Q: The target is phosphohistidine phosphatase from Pseudomonadota, possibly one domain of it: MPTSLYFLRHATAQDRTLPMPDAERALTEKGLGQARAVARFCERQGLLPQRLLSSPLVRAVETATQFSHRLPDCPMPQIVDWLRLGTPTPEALAHLRDSIDADPATDSLWMVGHEPDLSDLISRLLGSPHPIVRIKKASLTCITVEPRSPQPGQLLWSVPCALMG

The starting nanobody is: EVQLLESGGGEVQPGGSLRLSCAASGFTDIVYLASWYRQAPGKQREWVSTIYYSGITNYAESVKGRFTISRDNAKNTLYLQMSSLRAEDTAVYYCARIYFEKYGGPPSLFTVWGQGTLVTVKP

This is the structural model for those sequences.
Amino acid sequence: MPTSLYFLRHATAQDRTLPMPDAERALTEKGLGQARAVARFCERQGLLPQRLLSSPLVRAVETATQFSHRLPDCPMPQIVDWLRLGTPTPEALAHLRDSIDADPATDSLWMVGHEPDLSDLISRLLGSPHPIVRIKKASLTCITVEPRSPQPGQLLWSVPCALMG
Amino acid sequence: EVQLLESGGGEVQPGGSLRLSCAASGFTDIVYLASWYRQAPGKQREWVSTIYYSGITNYAESVKGRFTISRDNAKNTLYLQMSSLRAEDTAVYYCARIYFEKYGGPPSLFTVWGQGTLVTVKP
Repeated sequence: MPTSLYFLRHATAQDRTLPMPDAERALTEKGLGQARAVARFCERQGLLPQRLLSSPLVRAVETATQFSHRLPDCPMPQIVDWLRLGTPTPEALAHLRDSIDADPATDSLWMVGHEPDLSDLISRLLGSPHPIVRIKKASLTCITVEPRSPQPGQLLWSVPCALMG
Repeated sequence: EVQLLESGGGEVQPGGSLRLSCAASGFTDIVYLASWYRQAPGKQREWVSTIYYSGITNYAESVKGRFTISRDNAKNTLYLQMSSLRAEDTAVYYCARIYFEKYGGPPSLFTVWGQGTLVTVKP
């Protein structure tokens, strides 16, 4: 059976020029609003995570948390280190496979992460050694993969937050 | 070891007010966000309010305008000021914190919960 992979890039965060560690940069009010908008879109479309994974960086955790609070019945986000900004793509791929294999009943997996990491990961899952997508803040991208097949995955859709209504 | 202790619950008349506290103890490097939840008898635990890392707050629709979340970082304490209390607010109230240990490594605890404090609003 194919597995659906959902990629949510963290929403708008505080300016990186502020005197604070990058990992502690938090969502702005705009960013929290974007996370709510993604959740409302998912509610209208009948999209509900079985598992929601997030990078440990504050902006990703806050995106995942606001999203899960606004989306009825959404599970609490699980923090995974391999979604952290700067994780090499082959390492992220290995961990992603392990996450899929850990629960064979799971039909979908949702991930909150960063650019350029998401673009690199998605491109590799689609069979490209080079970036072929660009992921905007608070956008949602859905691909399908066949875990037992060597075939590349398929891009089903990608929606920027501005088009989610 | 991070531990959370809620206090301030009790019995109150309709329209009354209470202030709940949640004191944290133990070593923590970063507290990403803190939340209040509640669980009425026979019901699922429901989200009440969150204060985010930047200080931005958010509330469940059922409590908006009546409840105020706040924190005192110097005392490592989270508060929930409840006013205009109603019978449907009767529940055990829990605080929760998401935190991350400094310099990363493996993921830190995702959520730490307190033991809860009972709020009863009389009919």

How does it sit?

A: Structures and outcomes here are all predictions, with no measured affinities behind them. Numbering is sequential along each chain, not by an antibody scheme.

The nanobody lies against a mostly helical surface. In CDR2, its Tyr52 rests on target Leu32, Glu62 and Gln66, while its Tyr53 reaches target Glu24. CDR1 covers target Val58, Val61 and Thr65, the framework meets target His69, and Phe100 in CDR3 leans on target Pro56.

Q: What does phenylalanine 110 to isoleucine do in CDR3?

A: Predicted affinity falls sharply. Binder Phe110 has no stable target contact, yet the variant cannot be placed with confidence. Contacts do not explain this, though the ring may support the loop's shape. The parent sequence, meaning the best design so far, is unchanged.

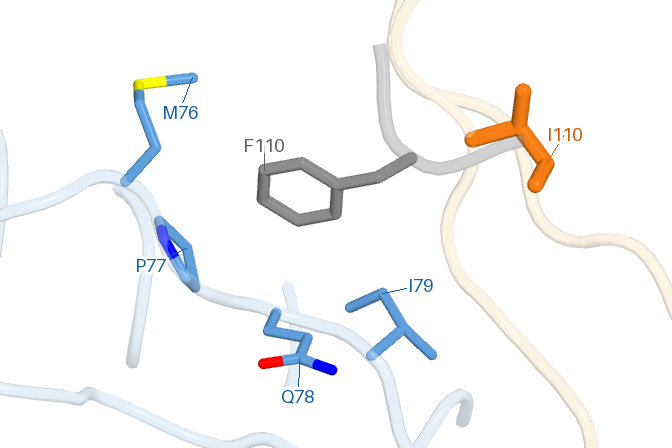
Phenylalanine 110 to isoleucine is overlaid on the parent's pose near target Met76 and Ile79, with the old side chain gray, the new orange and target residues blue. In every panel, a dashed line is a polar contact in that particular model; the discussion ignores those that don't recur across predictions.

Q: And tyrosine 53 to serine, in CDR2?

A: This substitution is expected to enhance affinity greatly, and it is carried forward. The tyrosine hydrogen-bonds to target Glu24 and lies against Glu24, Ala26 and Val58. Serine gives these up, keeps the backbone hydrogen bond to target Glu62, and adds one from its hydroxyl. A small polar group may let the surfaces settle together, as binder Tyr37 now reaches target Met76 and binder Leu109 reaches target Pro56.

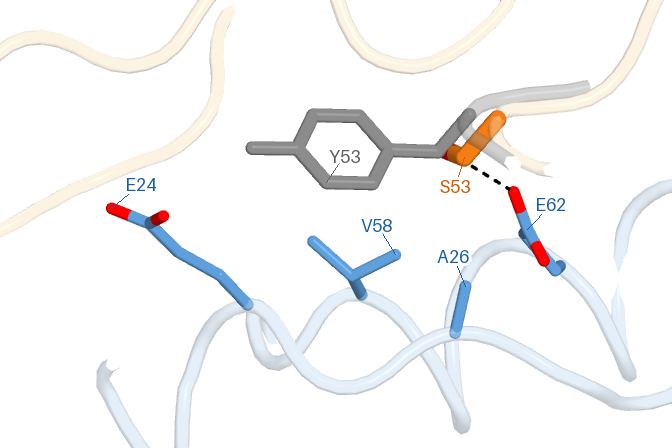
Tyrosine 53 to serine is shown with target Glu24, Ala26, Val58 and Glu62.

Q: How does asparagine 58 to aspartate fare, also in CDR2?

A: It gives a better predicted binder, which becomes the parent sequence. The hydrogen bond to target Gln66 survives, and the new negative charge forms a salt bridge with target Arg70, plausibly the source of the gain. Binder Glu61 also pairs with that arginine, and binder Lys102 with target Glu24, although binder Lys64 brings a like charge near it.

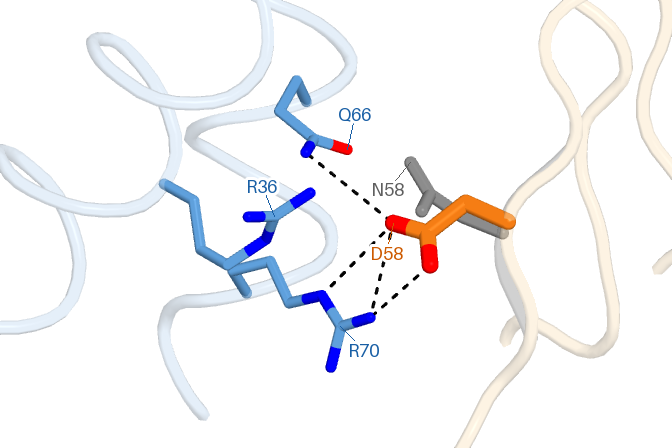
Asparagine 58 to aspartate appears beside target Arg36, Gln66 and Arg70.

Q: What about leucine 109 to tyrosine, in CDR3?

A: Predicted affinity rises, and the tyrosine is kept. Leucine touches target Pro56, Val58 and Val61, whereas tyrosine lies on Pro56 and Ile79. Binder Ile98 also reaches target Ile79, so covering this nonpolar spot may be what helps.

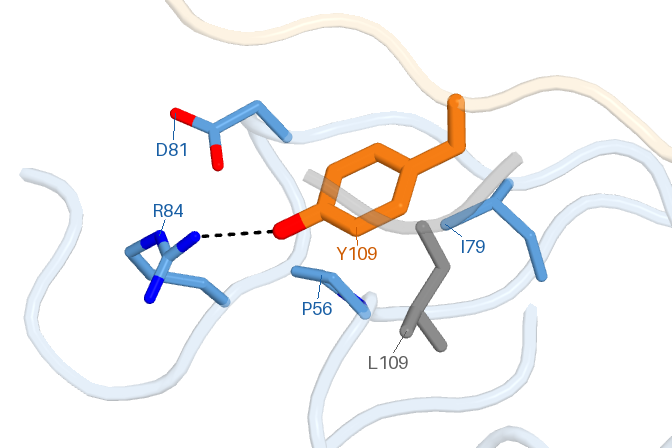
Leucine 109 to tyrosine is overlaid in the new pose near target Pro56 and Ile79.

Q: What happens on changing aspartate 58 to asparagine, its starting identity?

A: The variant is far inferior by the score, so aspartate stays. In the current parent sequence it bridges to both Arg36 and Arg70 of the target, while asparagine holds only the hydrogen bond to target Gln66. Binder Trp47, Tyr59 and Glu61 lose their contacts with target Arg70 too. Since the side chains are similar in shape, charge is the likely cause.

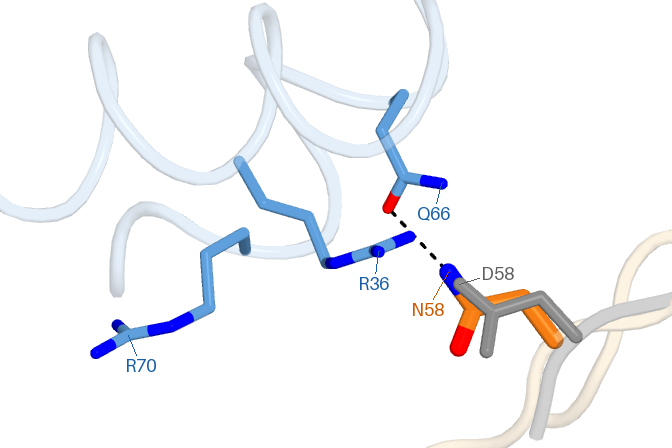
Aspartate 58 to asparagine is drawn with target Arg36, Gln66 and Arg70.

Q: And tyrosine 109 to proline?

A: It is superior by the score and enters the parent sequence. Proline meets the same target residues, Pro56 and Ile79. Elsewhere, binder Tyr52 gains contact with target Thr65 and Gln66, and binder Val31 with target Glu24, while binder Ile98 leaves target Ile79. Proline's restricted backbone may steady CDR3, but its own contacts do not explain the gain.

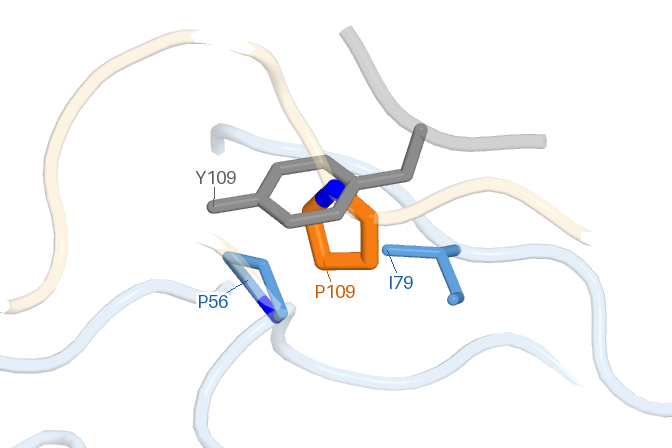
Tyrosine 109 to proline is overlaid in the new pose beside target Pro56 and Ile79.

Q: What comes of phenylalanine 100 to methionine, in CDR3?

A: It is expected to reduce affinity greatly and is dropped. The ring by now sits on target Val58 and Val61, whereas methionine only grazes target Pro56. Binder Tyr52 also loses its packing against target Thr65 and Gln66. A flexible chain seems a poor replacement for the flat ring, despite a new backbone hydrogen bond from binder Pro107 to target Arg84.

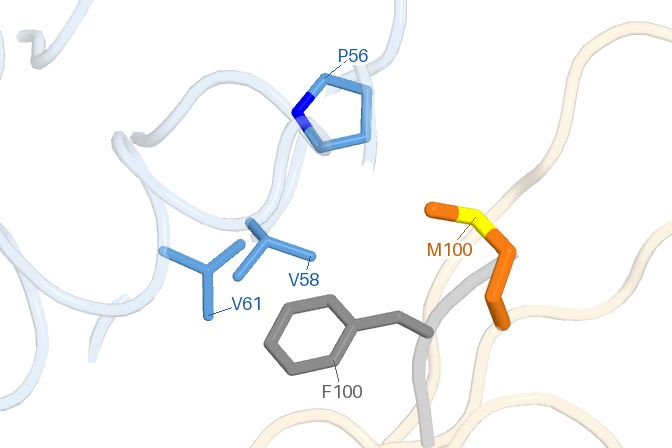
Phenylalanine 100 to methionine is shown with target Pro56, Val58 and Val61.

Q: And phenylalanine 100 to leucine?

A: That makes a poorer predicted binder, so phenylalanine remains. Leucine likewise leaves both target valines and just brushes Pro56, and binder Tyr52 loosens in the same way. Being hydrophobic is apparently not enough here.

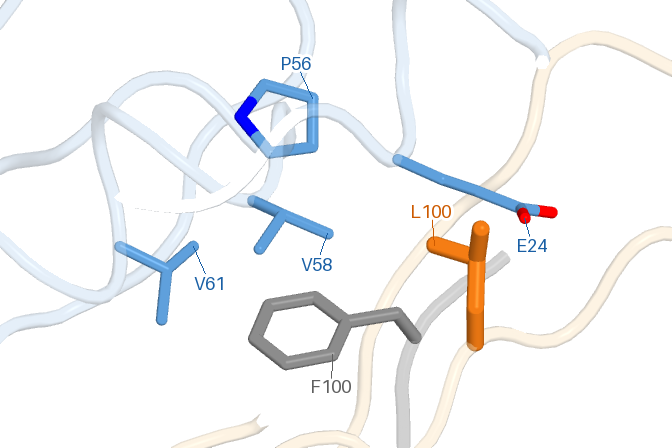
Phenylalanine 100 to leucine appears with target Glu24, Pro56, Val58 and Val61.

Q: How does the trial of tyrosine 103 to arginine, in CDR3, turn out?

A: Predicted affinity is about the same, and the parent sequence stands. Tyrosine only skims target Ala23 and Glu24, and arginine finds no lasting partner, so little seems lost or gained.

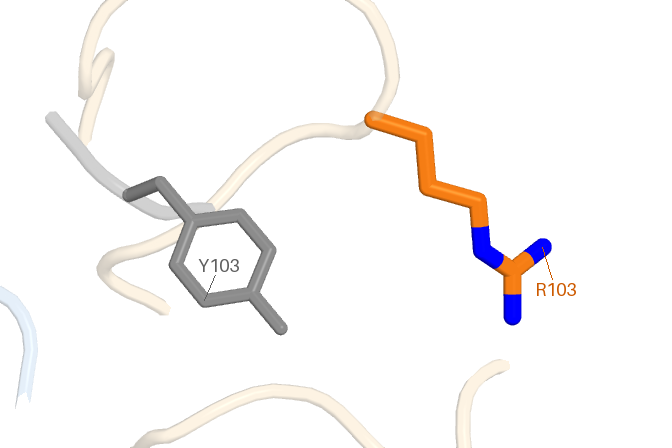
Tyrosine 103 to arginine is overlaid in the new pose, with no target residue close enough to draw.

Q: What about tyrosine 52 to arginine, in CDR2?

A: Predicted affinity falls steeply, and the substitution is discarded. Arginine keeps the contact with target Leu32 and the hydrogen bond to Gln66, and forms a salt bridge with Glu62. However, the ring's packing against target Glu62, Thr65 and Gln66 disappears. So do the hydrogen bonds from binder Thr50 to target His69 and from the binder's Ser53 backbone to target Glu62. The charge pair apparently cannot repay that lost fit.

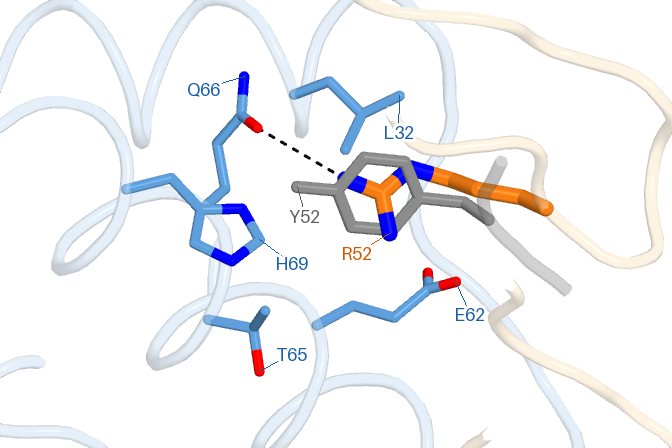
Tyrosine 52 to arginine is drawn among target Leu32, Glu62, Thr65, Gln66 and His69.

Q: And glycine 104 to lysine, in CDR3?

A: It is roughly level by the score and is not adopted. Glycine makes only glancing contact with target Ala23 and Arg84, and lysine engages nothing consistently, which suggests a position at the interface's edge.

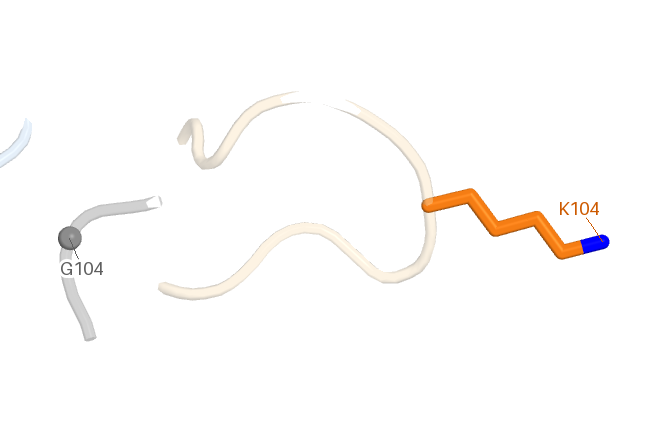
Glycine 104 to lysine is overlaid in the new pose, with no target residue within drawing range.

Q: What does tyrosine 52 to phenylalanine do?

A: Expected affinity hardly changes, so tyrosine is retained. Phenylalanine still lies on target Leu32, Glu62 and Gln66, without the Thr65 contact or the hydrogen bond to Gln66. Binder Lys102 gains a salt bridge to target Glu24. Taken with the arginine trial, this suggests that the ring matters more than its hydroxyl.

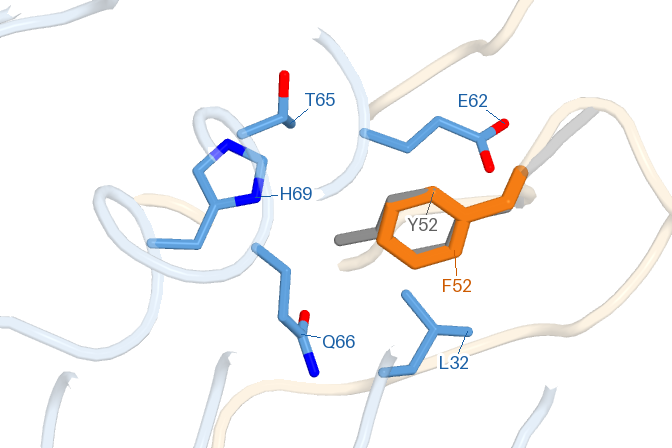
Tyrosine 52 to phenylalanine is shown among target Leu32, Glu62, Thr65, Gln66 and His69.

Q: How about serine 53 to arginine?

A: It is inferior by the score, and serine stays. Arginine forms a salt bridge with target Glu24 and lies against Glu24 and Val58, but only the backbone bond to target Glu62 remains. Binder Phe100 also slips off target Val58. Like the original tyrosine, it may be too bulky for the surfaces to fit well.

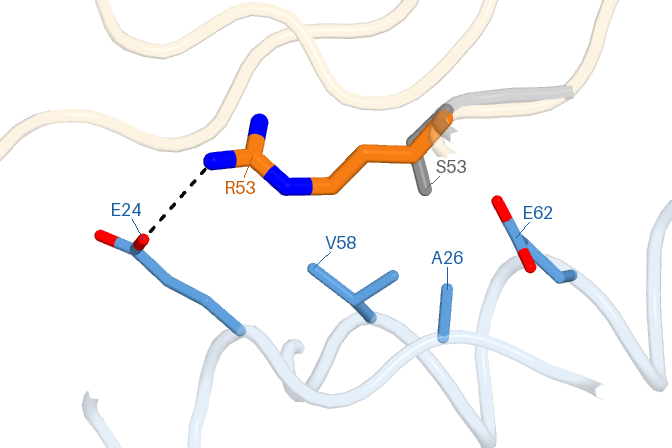
Serine 53 to arginine appears with target Glu24, Ala26, Val58 and Glu62.

Q: And aspartate 58 to glutamate?

A: This is a comparable predicted binder, leaving the parent sequence as it is. Glutamate preserves the salt bridges to target Arg36 and Arg70 and the hydrogen bond to Gln66, adding some packing there. Charge seems to count for more than length.

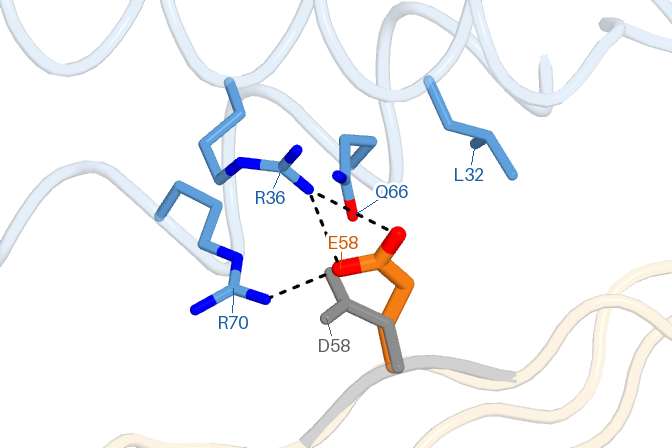
Aspartate 58 to glutamate is drawn with target Leu32, Arg36, Gln66 and Arg70.

Q: What follows from glutamate 101 to arginine, in CDR3?

A: Predicted affinity holds about steady, and glutamate is kept. It pairs with target Arg84 but sits near the like-charged target Asp81. Arginine pairs with target Glu24 instead, so the exchange may simply balance out.

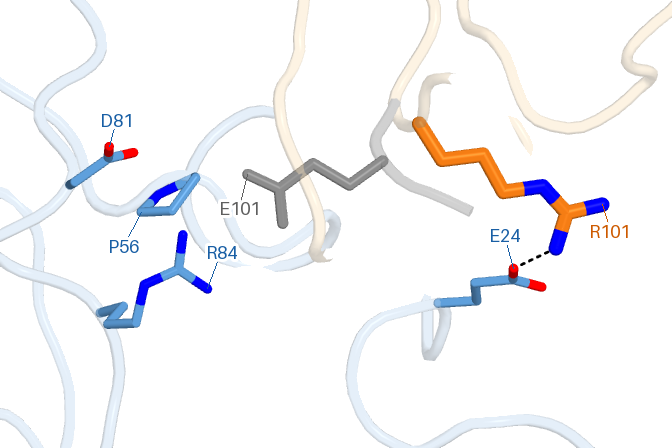
Glutamate 101 to arginine is shown with target Glu24, Pro56, Asp81 and Arg84.

Q: And phenylalanine 100 to valine?

A: The substitution is expected to reduce affinity and is left out. Valine makes no persistent target contact, presumably being too short to reach target Val58 and Val61 as the ring does. Binder Ile98 also loses touch with target Val61.

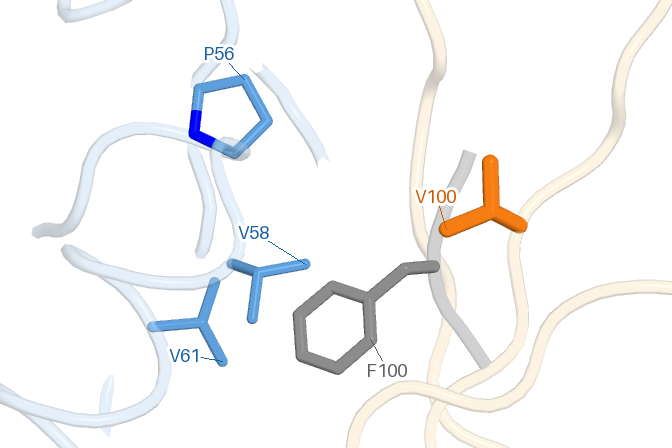
Phenylalanine 100 to valine appears beside target Pro56, Val58 and Val61.

Q: Which design is best overall?

A: The one carrying tyrosine 53 to serine, asparagine 58 to aspartate and leucine 109 to proline, reached by way of tyrosine. It is a far better predicted binder than the start, with a confidently modelled interface.

Its sequence is: EVQLLESGGGEVQPGGSLRLSCAASGFTDIVYLASWYRQAPGKQREWVSTIYSSGITDYAESVKGRFTISRDNAKNTLYLQMSSLRAEDTAVYYCARIYFEKYGGPPSPFTVWGQGTLVTVKP

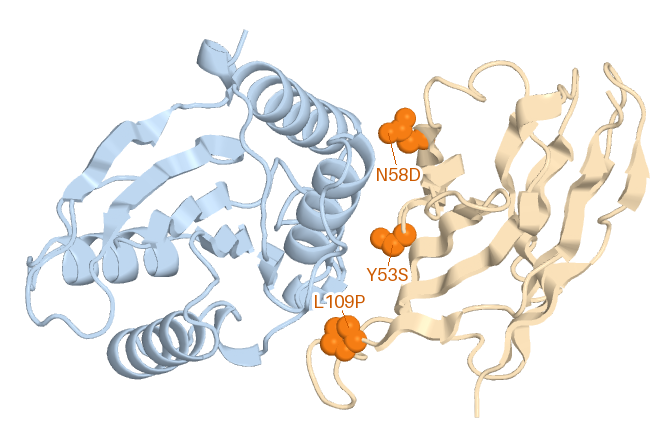
The whole final complex shows the target pale blue, the binder pale orange and side chains that differ from the start as orange spheres.

Q: So what does this target want from a binder?

A: In CDR2, the predictions favor an aromatic ring at 52 against target Leu32, Glu62 and Gln66, a small hydrogen-bonding serine at 53 for target Glu62, and either acidic residue at 58 for target Arg36 and Arg70. In CDR3, they favor phenylalanine at 100 over target Val58 and Val61, and proline at 109 against target Pro56 and Ile79. Binder positions 101, 103 and 104 tolerate the positive charges tried, without benefit.

They argue against arginine at 52, bulk at 53, losing the charge at 58, nonaromatic replacements at 100 and isoleucine at 110. A new salt bridge is not favored when it costs the surrounding fit.